# Reading an antibody interface on a DUF4318 protein

An arginine sits in a loop of the target, a DUF4318 domain-containing protein from Bacillota, offering a binder both a positive charge and a long side chain to lean against. The site also includes a loop tyrosine and hydrophobic residues on strands and a helix. All structures and binding outcomes here are computed, and none is measured.

Target sequence: MFKKSFIIELDDSLKYPNAETICNLVEKYAVKNNEILKWESKEEIIKFYLSNVLYEVKIHMIRGGYEILCKEV

Starting antibody Fv: VH: QVQLVQSGAEVKKPGASVKVSCKASGYNFLGSQMQWVRQAPGQGLEWMGEIIVGYGQTEYTENFKDRVTMTRDTSTSTVYMELSSLRSEDTAVYYCARWELEGRKYNRIAVWGQGTLVTVSS VL: DIQMTQSPSSLSASVGDRVTITCGASENLDGFLNWYQQKPGKAPKLLIYGADILEDGVPSRFSGSGSGTDFTLTISSLQPEDFATYYCQNGDYPPYTFGQGTKVEIK

Backbone model:
């Protein structure tokens, strides 16, 4: 089985997303998807549980700027 | 005005570690990525890895992931690359290089440090 | 890790020749490929990024083309200062690996 991963879309993918921006977008994602969010770390390698699954935030520089990738640890 | 100034040459014995510094100036350090590239004598360029400075996220090639650590000190605008368990084949010039993303979609290295020669010999 | 393969490994050419160097990637790069020139004892110099965009200050005799997995660097009329080693680099997603290089020599 492959580990879960998903992308959170940035409002402005040409700007570097700081930790506050990332955390706010993760919160919006959890609400939109009706999932229970619990933070493990909100800075410098952000980690969170989404419905008891642990995710680590990665920032990718892509063809159109930044993307936020949440990958199951 | 963008400058990357690296620490001086090092001579090490097999099994030791080396830590090379790269001090950045003339640009927004926290919004950048720093890459490390080495070149053994007479050989090609070998990408080692990168650090996203503001976030602290690192990515390493499989060849180096077990021996390399990249860090930064935001108060001094300096990035470090530490390579452990040195072997003679690690003799190379090590470059830091700025990966540019400001306002453009295409990423590239336009600014390189001067290089740091690391010699590993018995 | 993505692998980048250049061809040829070396070539000999005369001033005025048209030189073509190819770079193949093990994965689709979507045109995110960089070309560098390096002379002995010097750090590499960026020539082309995004497969075909010329870096400021680089002579127009340099051009790049390609997409997907197959890319080409062309020097339309080789000059004395162009004898160097040329490298392609994956510019898409990490790892940002380099090709093994192509040495262009005088002959």
């Amino acid at each position: 089985m492959f580990k879960k991963s998903f992308i959170i879309e940035l409002d402005d993918s040409l700007k570097y997303p700081n930790a506050e921006t990332i955390c706010n977008l993760v919160e919006k994602y959890a609400v939109k998807n009706n999932e229970i969010l619990k933070w493990e770390s909100k800075e410098e390698i952000i980690k969170f549980y989404l419905s008891n699954v642990l995710y680590e935030v990665k920032i990718h520089m892509i063809r159109g700027g930044y993307e936020i990738l949440c990958k199951e640890v | 005005q963008v400058q990357l100034v690296q620490s001086g040459a090092e001579v090490k014995k097999p099994g030791a570690s080396v830590k090379v510094s790269c001090k950045a100036s003339g640009y927004n350090f926290l919004g950048s990525q720093m890459q490390w590239v080495r070149q053994a004598p007479g050989q090609g360029l070998e990408w080692m890895g990168e650090i996203i400075v503001g976030y602290g996220q690192t990515e390493y090639t499989e060849n180096f992931k077990d021996r390399v650590t990249m860090t930064r000190d935001t108060s001094t605008s300096t990035v470090y690359m530490e390579l452990s368990s040195l072997r003679s084949e690690d003799t190379a010039v090590y470059y830091c290089a700025r990966w540019e993303l400001e306002g453009r979609k295409y990423n590239r290295i336009a600014v390189w440090g001067q290089g740091t020669l690391v010699t590993v010999s018995s | 890790d993505i692998q980048m393969t250049q061809s040829p490994s070396s070539l000999s050419a005369s001033v005025g020749d048209r030189v073509t160097i190819t770079c193949g990637a093990s994965e689709n790069l979507d045109g995110f490929l960089n070309w560098y020139q390096q002379k002995p004892g010097k750090a590499p110099k960026l020539l082309i990024y995004g497969a075909d965009i010329l870096e400021d200050g680089v002579p127009s005799r340099f051009s790049g083309s390609g997409s997907g997995t197959d890319f080409t660097l062309t020097i339309s009329s080789l000059q004395p200062e162009d004898f160097a080693t040329y490298y392609c680099q994956n510019g898409d997603y990490p790892p940002y690996t380099f090709g093994q290089g192509t040495k262009v020599e005088i002959k």

HC and LC mark the antibody's heavy and light chains, and residues with neither label belong to the target. Numbering is sequential along each chain. Each candidate carries script-chosen substitutions on the baseline, meaning the best design so far.

## CDR-H2 and CDR-L3

At the start, HC Gly54 grazes Tyr16, LC Asp92 forms a salt bridge with Arg63, and LC Tyr93 rests against Ile62. Would HC G54E, LC D92V and LC Y93E together hurt how this binder sticks to the target?

Result: Yes, they are predicted to hurt, and the baseline stays. The candidate cannot be placed reliably on the target, so contacts cannot tell us which substitution is responsible.

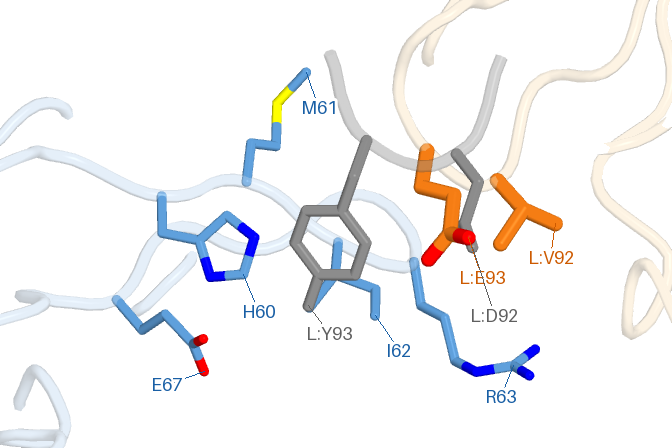
LC Y93E and LC D92V near target Met61, Ile62 and Arg63, with old side chains gray, new ones orange and target residues blue. Dashes in these pictures mark polar contacts in a single prediction; a bond that most other predictions lack is treated as absent in the text.

HC Ile52, in CDR-H2, lies against Tyr16 and Ile59. Does HC I52M leave binding intact?

Result: No, it is expected to impair binding and is dropped. No dependable pose emerges, but flexible methionine may support this spot less well than compact, branched isoleucine.

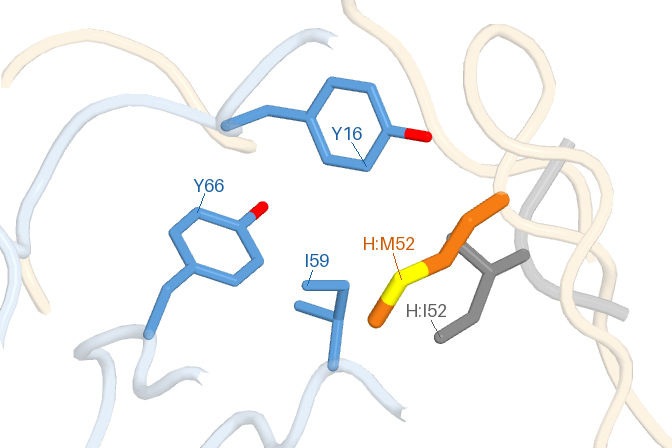
HC I52M with target Tyr16, Ile59 and Tyr66.

## The edge of CDR-H3

HC Arg104 makes no lasting contact with the target. Which tag fits HC R104E: better, worse or tie?

Result: Better, by prediction, and it becomes the baseline. HC Glu104 only brushes Leu14. Elsewhere, LC Asn28 and LC Asp92 gain hydrogen bonds with Arg63, and LC Phe32 settles against Gly64. The benefit may be indirect, since the glutamate's own contact does not explain it.

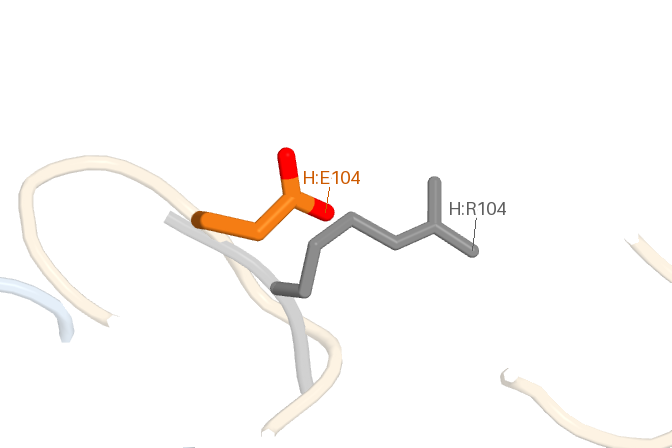
HC R104E, with no target residue near enough to draw.

## Around Tyr16 and Ile59

HC Gly31, in CDR-H1, has no steady partner. HC Tyr55 lies against Glu44, Ile45, Ile46, Val57 and Ile59, hydrogen-bonding with Tyr16 and the backbones of Ile46 and Val57. LC Asp92 holds Arg63. Would binding be better or worse after HC G31E, HC Y55F and LC D92V?

Result: Better, as modelled, and all three carry forward. HC Glu31 meets Tyr16, while HC Phe55 nestles among Tyr16, Asn18, Ala19, Ile22, Glu44, Ile46 and Ile59. LC Val92 loses the salt bridge but stays against Arg63, with a hydrogen bond between their backbones. The salt bridges from HC Glu59 to Lys58 and HC Arg72 to Glu44 also disappear. Phenylalanine plausibly suits this largely hydrophobic patch, though no substitution can take the credit alone.

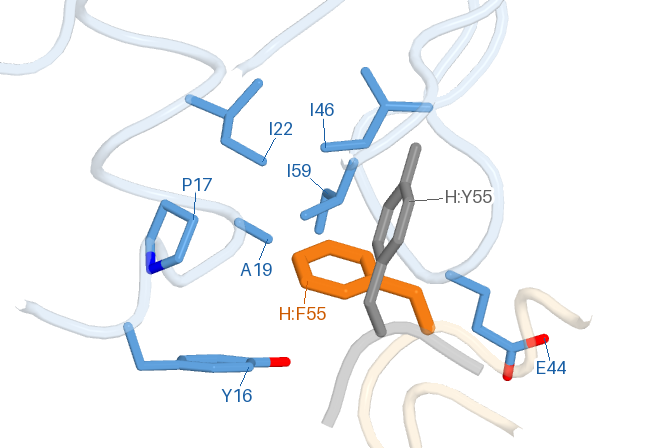
HC Y55F among target Tyr16, Ala19, Ile22, Glu44, Ile46 and Ile59.

HC Ile52 now leans only on Ile59. Claim: the HC I52L candidate and the baseline bind about equally. True or false?

Result: False; the candidate is predicted to bind worse, so isoleucine stays. Leucine reaches both Tyr16 and Ile59, and HC Glu59 regains its salt bridge with Lys58, so the contacts do not explain the loss. Since methionine also falls short, isoleucine's branching next to the backbone may matter.

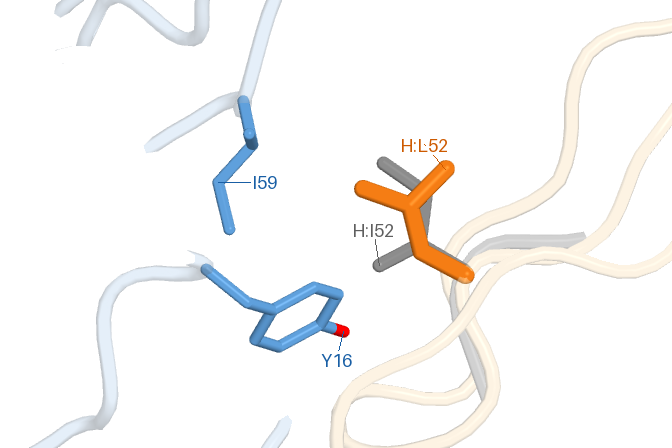
HC I52L beside target Tyr16 and Ile59.

HC Gly54 lightly touches Tyr16 and Glu44. Could HC G54E, on its own, weaken the interaction?

Result: Unlikely; it is predicted to strengthen it, and it joins the baseline. HC Glu54 lies against Tyr16 and Asn18, hydrogen-bonding to Tyr16 and the Ala19 backbone. HC Glu31 gains a hydrogen bond to Asn18. Glutamate offers acceptor oxygens where glycine has no side chain, which probably outweighs the lost packing of HC Gln33 on Met61 and HC Phe55 on Tyr16.

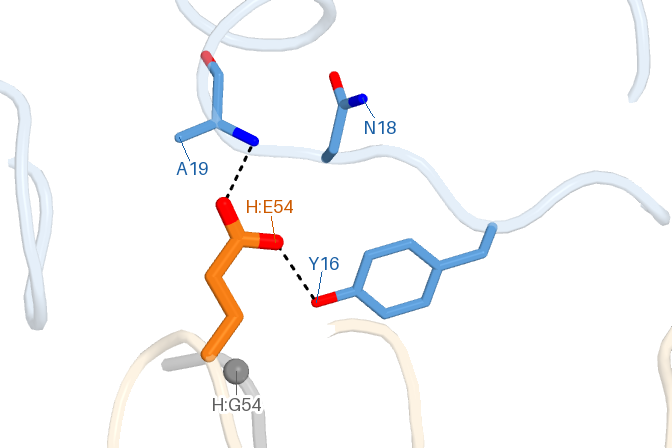
HC G54E with target Tyr16, Asn18 and Ala19.

## Around Met61 and Ile62

In CDR-H3, HC Trp99 grazes Met61, HC Lys105 brushes Leu14 and Gly64, and HC Ile109 has no stable target contact. Would HC W99L, HC K105H and HC I109M hurt binding?

Result: Yes, they are predicted to hurt badly and are discarded. There is no trustworthy pose to inspect. Residues with so little target contact may still shape the loop, but their effects cannot be separated here.

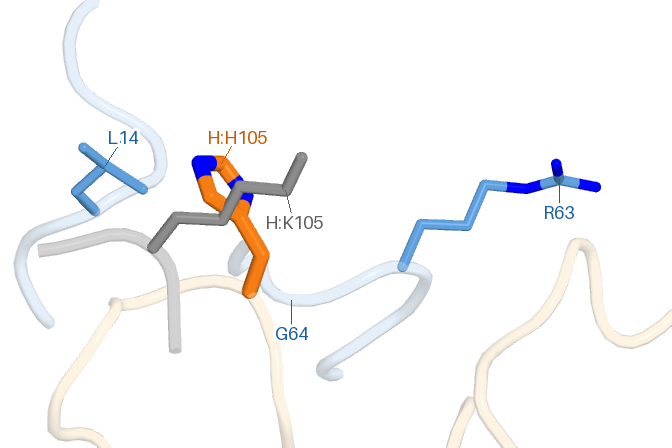
HC K105H near target Leu14, Arg63 and Gly64.

Neither HC Gly56 in CDR-H2 nor LC Leu29 in CDR-L1 steadily touches the target, while LC Tyr93 rests on Ile62. Do HC G56L, LC L29I and LC Y93E leave binding intact?

Result: Yes, and predicted binding improves, making this the baseline. The new side chains make only glancing contacts: HC Leu56 with Glu44, LC Ile29 with Arg63, and LC Glu93 with Met61 and Ile62. The framework residue HC Arg72 recovers its salt bridge with Glu44, which may contribute. Every substitution from the first candidate is now in the baseline, suggesting that their effects depend on the surrounding sequence.

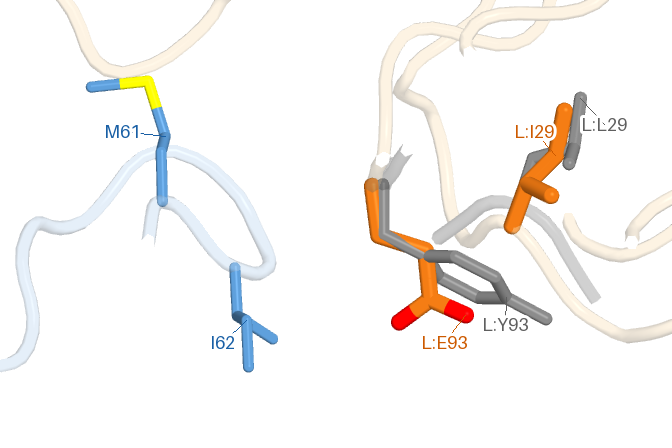
LC Y93E and LC L29I with target Met61 and Ile62.

## The Tyr16 and Arg63 loops

HC Leu30 skims Tyr16, HC Glu54 hydrogen-bonds to Tyr16 and Ala19, and LC Asp30 forms a salt bridge with Arg63. Is the candidate with HC L30G, HC E54P and LC D30E better, worse or tied?

Result: Far worse in the prediction, so the baseline holds. LC Glu30 keeps the salt bridge, but HC Gly30 has no steady contact, and HC Pro54 touches Tyr16 without hydrogen bonds. HC Glu31 lets go of Tyr16 and Asn18, and HC Phe55 leaves Asn18. Losing this polar network is a likely cause.

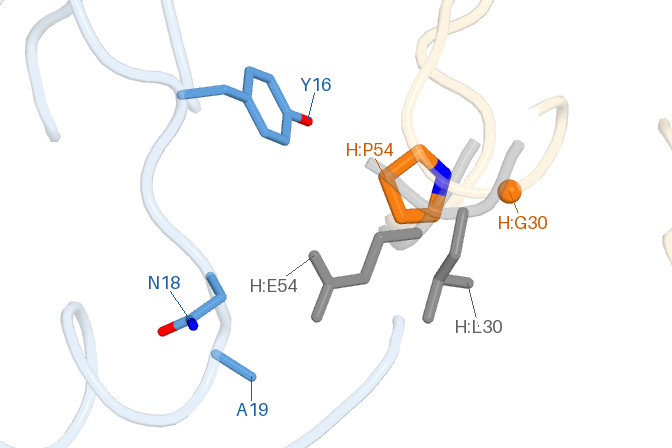
HC E54P and HC L30G near target Tyr16, Asn18 and Ala19.

LC Asp30 pairs with Arg63, LC Phe32 covers Arg63 and Gly64, and LC Tyr96 just reaches Met61. Would binding be better or worse after LC D30P, LC F32L and LC Y96R?

Result: Much worse, as computed, and none is kept. LC Pro30 and LC Leu32 only skim the Arg63 loop, LC Arg96 grazes Met61, and LC Val92 loses its backbone hydrogen bond. Depriving Arg63 of both its acidic partner and its aromatic neighbour probably contributes.

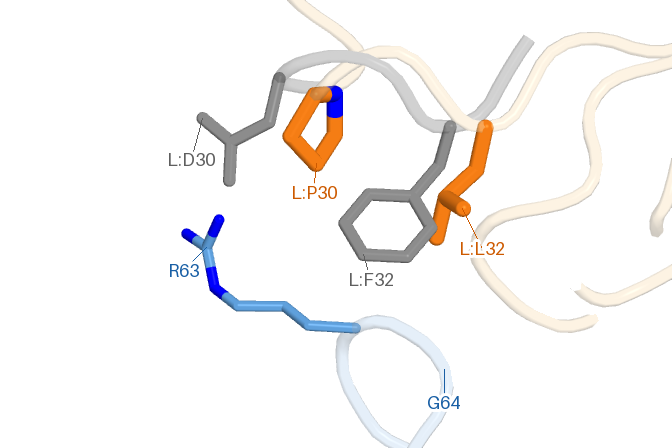
LC F32L and LC D30P beside target Arg63 and Gly64.

LC Gly91, in CDR-L3, has no persistent target contact. Claim: the LC G91A candidate and the baseline bind about equally. True or false?

Result: True, their predicted binding is similar, and the baseline keeps glycine. Alanine finds no partner either, so its methyl group seems merely tolerated.

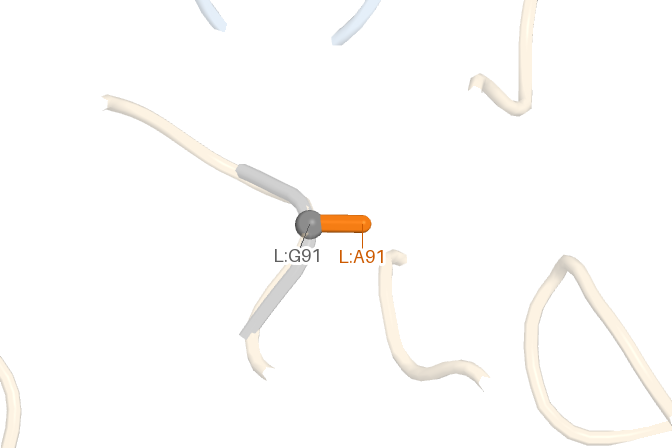
LC G91A, with no target residue within drawing distance.

HC Leu30 grazes Tyr16, HC Glu104 brushes Leu14, and LC Phe32 lies over Arg63 and Gly64. Could HC L30H, HC E104S and LC F32L weaken the interaction?

Result: Yes, a large weakening is expected, and the candidate is set aside. HC His30 has no steady contact, HC Ser104 still brushes Leu14, and LC Leu32 only grazes Gly64. HC Glu31 loses Tyr16 and Asn18, and HC Glu54 loses its hydrogen bond to Tyr16. New backbone hydrogen bonds from LC Asn28 to Arg63 and LC Val92 to Gly64 apparently cannot compensate. Both candidates with LC F32L fare poorly, though neither isolates it.

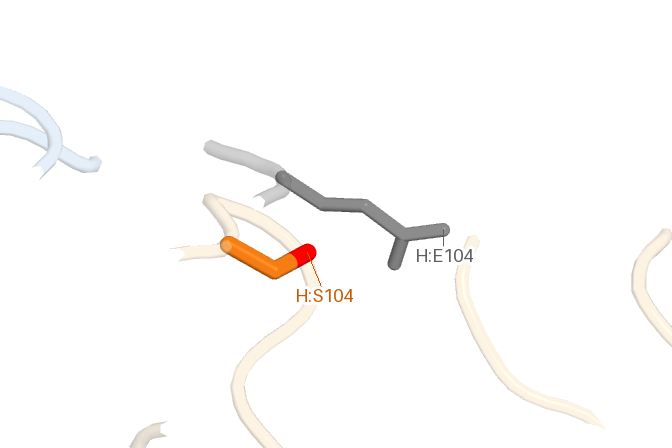
HC E104S, with no target residue close enough to show.

## CDR-H3, CDR-H2 and the target's strands

HC Glu104 and HC Lys105 lightly touch Leu14, the lysine also grazes Gly64, and HC Asn107 rests on Met61. Would HC E104K, HC K105H and HC N107A hurt binding?

Result: No, the prediction shows no real effect, and the baseline is unchanged. HC Lys104 has no steady partner, HC His105 skims Leu14, Arg63 and Gly64, and HC Ala107 just reaches Met61. Gains elsewhere may compensate, including HC Leu101 against Leu14 and a hydrogen bond from LC Tyr96 to the Met61 backbone. A negative charge at HC position 104 thus appears dispensable in this setting.

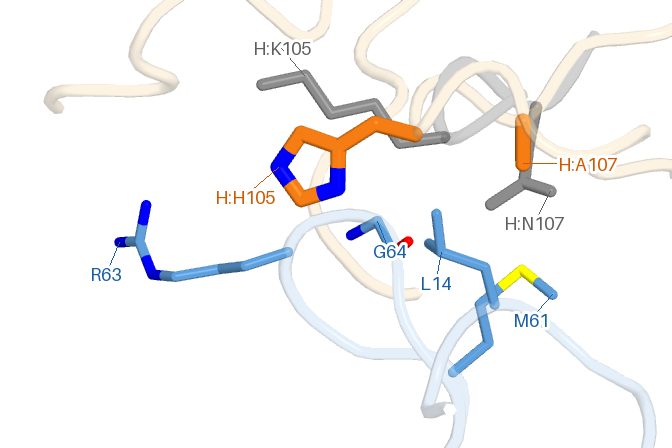
HC K105H and HC N107A with target Leu14, Met61, Arg63 and Gly64.

HC Gln57 lies along Lys58 and Ile59 and hydrogen-bonds to the Ile59 backbone. HC Trp99 grazes Met61, and LC Asp30 pairs with Arg63. Do HC Q57V, HC W99I and LC D30Q leave binding intact?

Result: No, predicted binding is severely impaired, and they are dropped. The pose is too uncertain to interpret. Chemically, valine's side chain cannot hydrogen-bond, glutamine cannot form a salt bridge, and isoleucine lacks tryptophan's bulk, so any of them could matter.

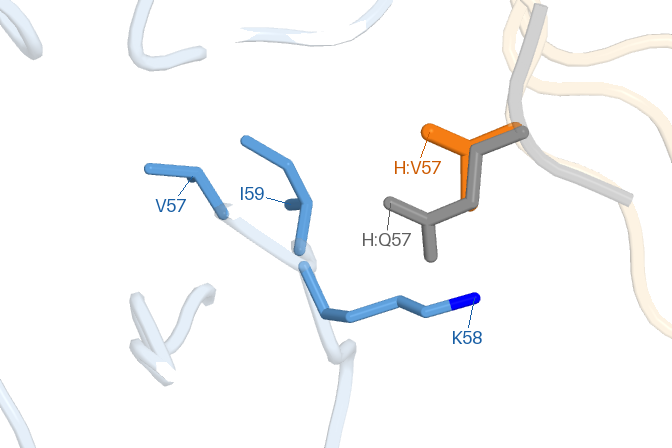
HC Q57V, laid onto the baseline's pose, beside target Val57, Lys58 and Ile59.

HC Phe55 occupies the patch around Ala19, Ile22, Ile46 and Ile59, while HC Trp99 brushes Met61 and HC Asn107 presses against it. Which tag fits HC F55V, HC W99H and HC N107G together: better, worse or tie?

Result: Worse, by a wide predicted margin, and the baseline stands. No reliable pose is found, though valine may be too small for the patch. Every candidate replacing HC Trp99 does far worse, which suggests a structural role, but each also carries other substitutions.

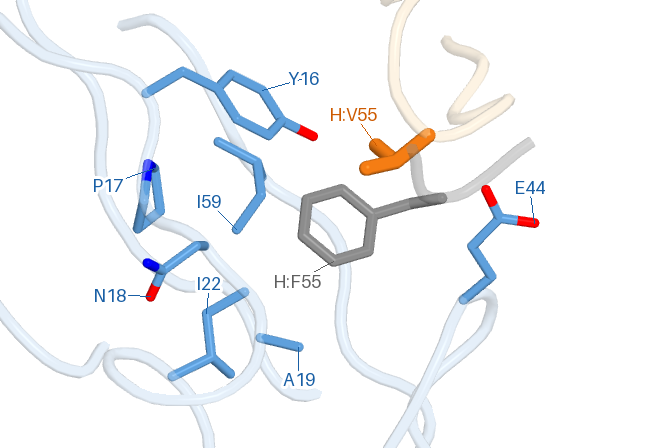
HC F55V among target Tyr16, Asn18, Ala19, Ile22, Glu44 and Ile59.

## The whole interface

The best design overall carries HC G31E, G54E, Y55F, G56L and R104E with LC L29I, D92V and Y93E. It is predicted to bind far better than the start, and its interface is modelled with confidence.

Final sequence: VH: QVQLVQSGAEVKKPGASVKVSCKASGYNFLESQMQWVRQAPGQGLEWMGEIIVEFLQTEYTENFKDRVTMTRDTSTSTVYMELSSLRSEDTAVYYCARWELEGEKYNRIAVWGQGTLVTVSS VL: DIQMTQSPSSLSASVGDRVTITCGASENIDGFLNWYQQKPGKAPKLLIYGADILEDGVPSRFSGSGSGTDFTLTISSLQPEDFATYYCQNGVEPPYTFGQGTKVEIK

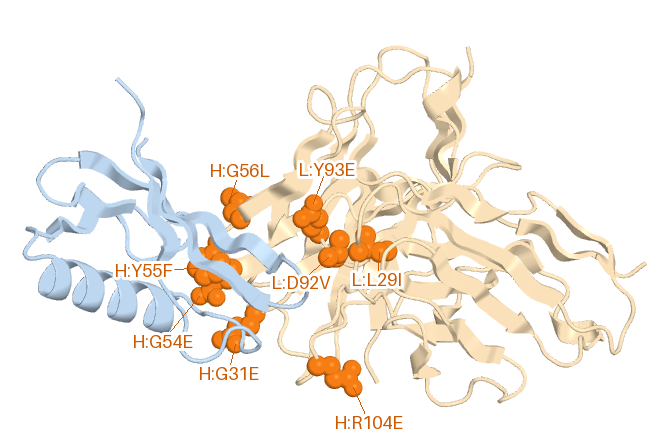
The final complex, with the target pale blue, the binder pale orange and side chains that differ from the start as orange spheres.

Around Tyr16, Asn18 and Ala19, the predictions favor hydrogen-bond acceptors: HC Glu54 and, less directly supported, HC Glu31. Near Ile59 they favor branched HC Ile52, aromatic HC Phe55 and the backbone-binding amide of HC Gln57, with HC Arg72 pairing with Glu44. At Arg63 they favor acidic LC Asp30, aromatic LC Phe32 and a backbone hydrogen bond from LC Val92. HC Leu101 and HC Asn107 cover Met61, although the asparagine appears replaceable.

The predictions argue against methionine or leucine at HC position 52. On the weaker evidence of combined substitutions, they also argue against shrinking HC Phe55, HC Trp99 or LC Phe32, breaking the hydrogen bonds around Tyr16, or leaving Arg63 without an acidic partner.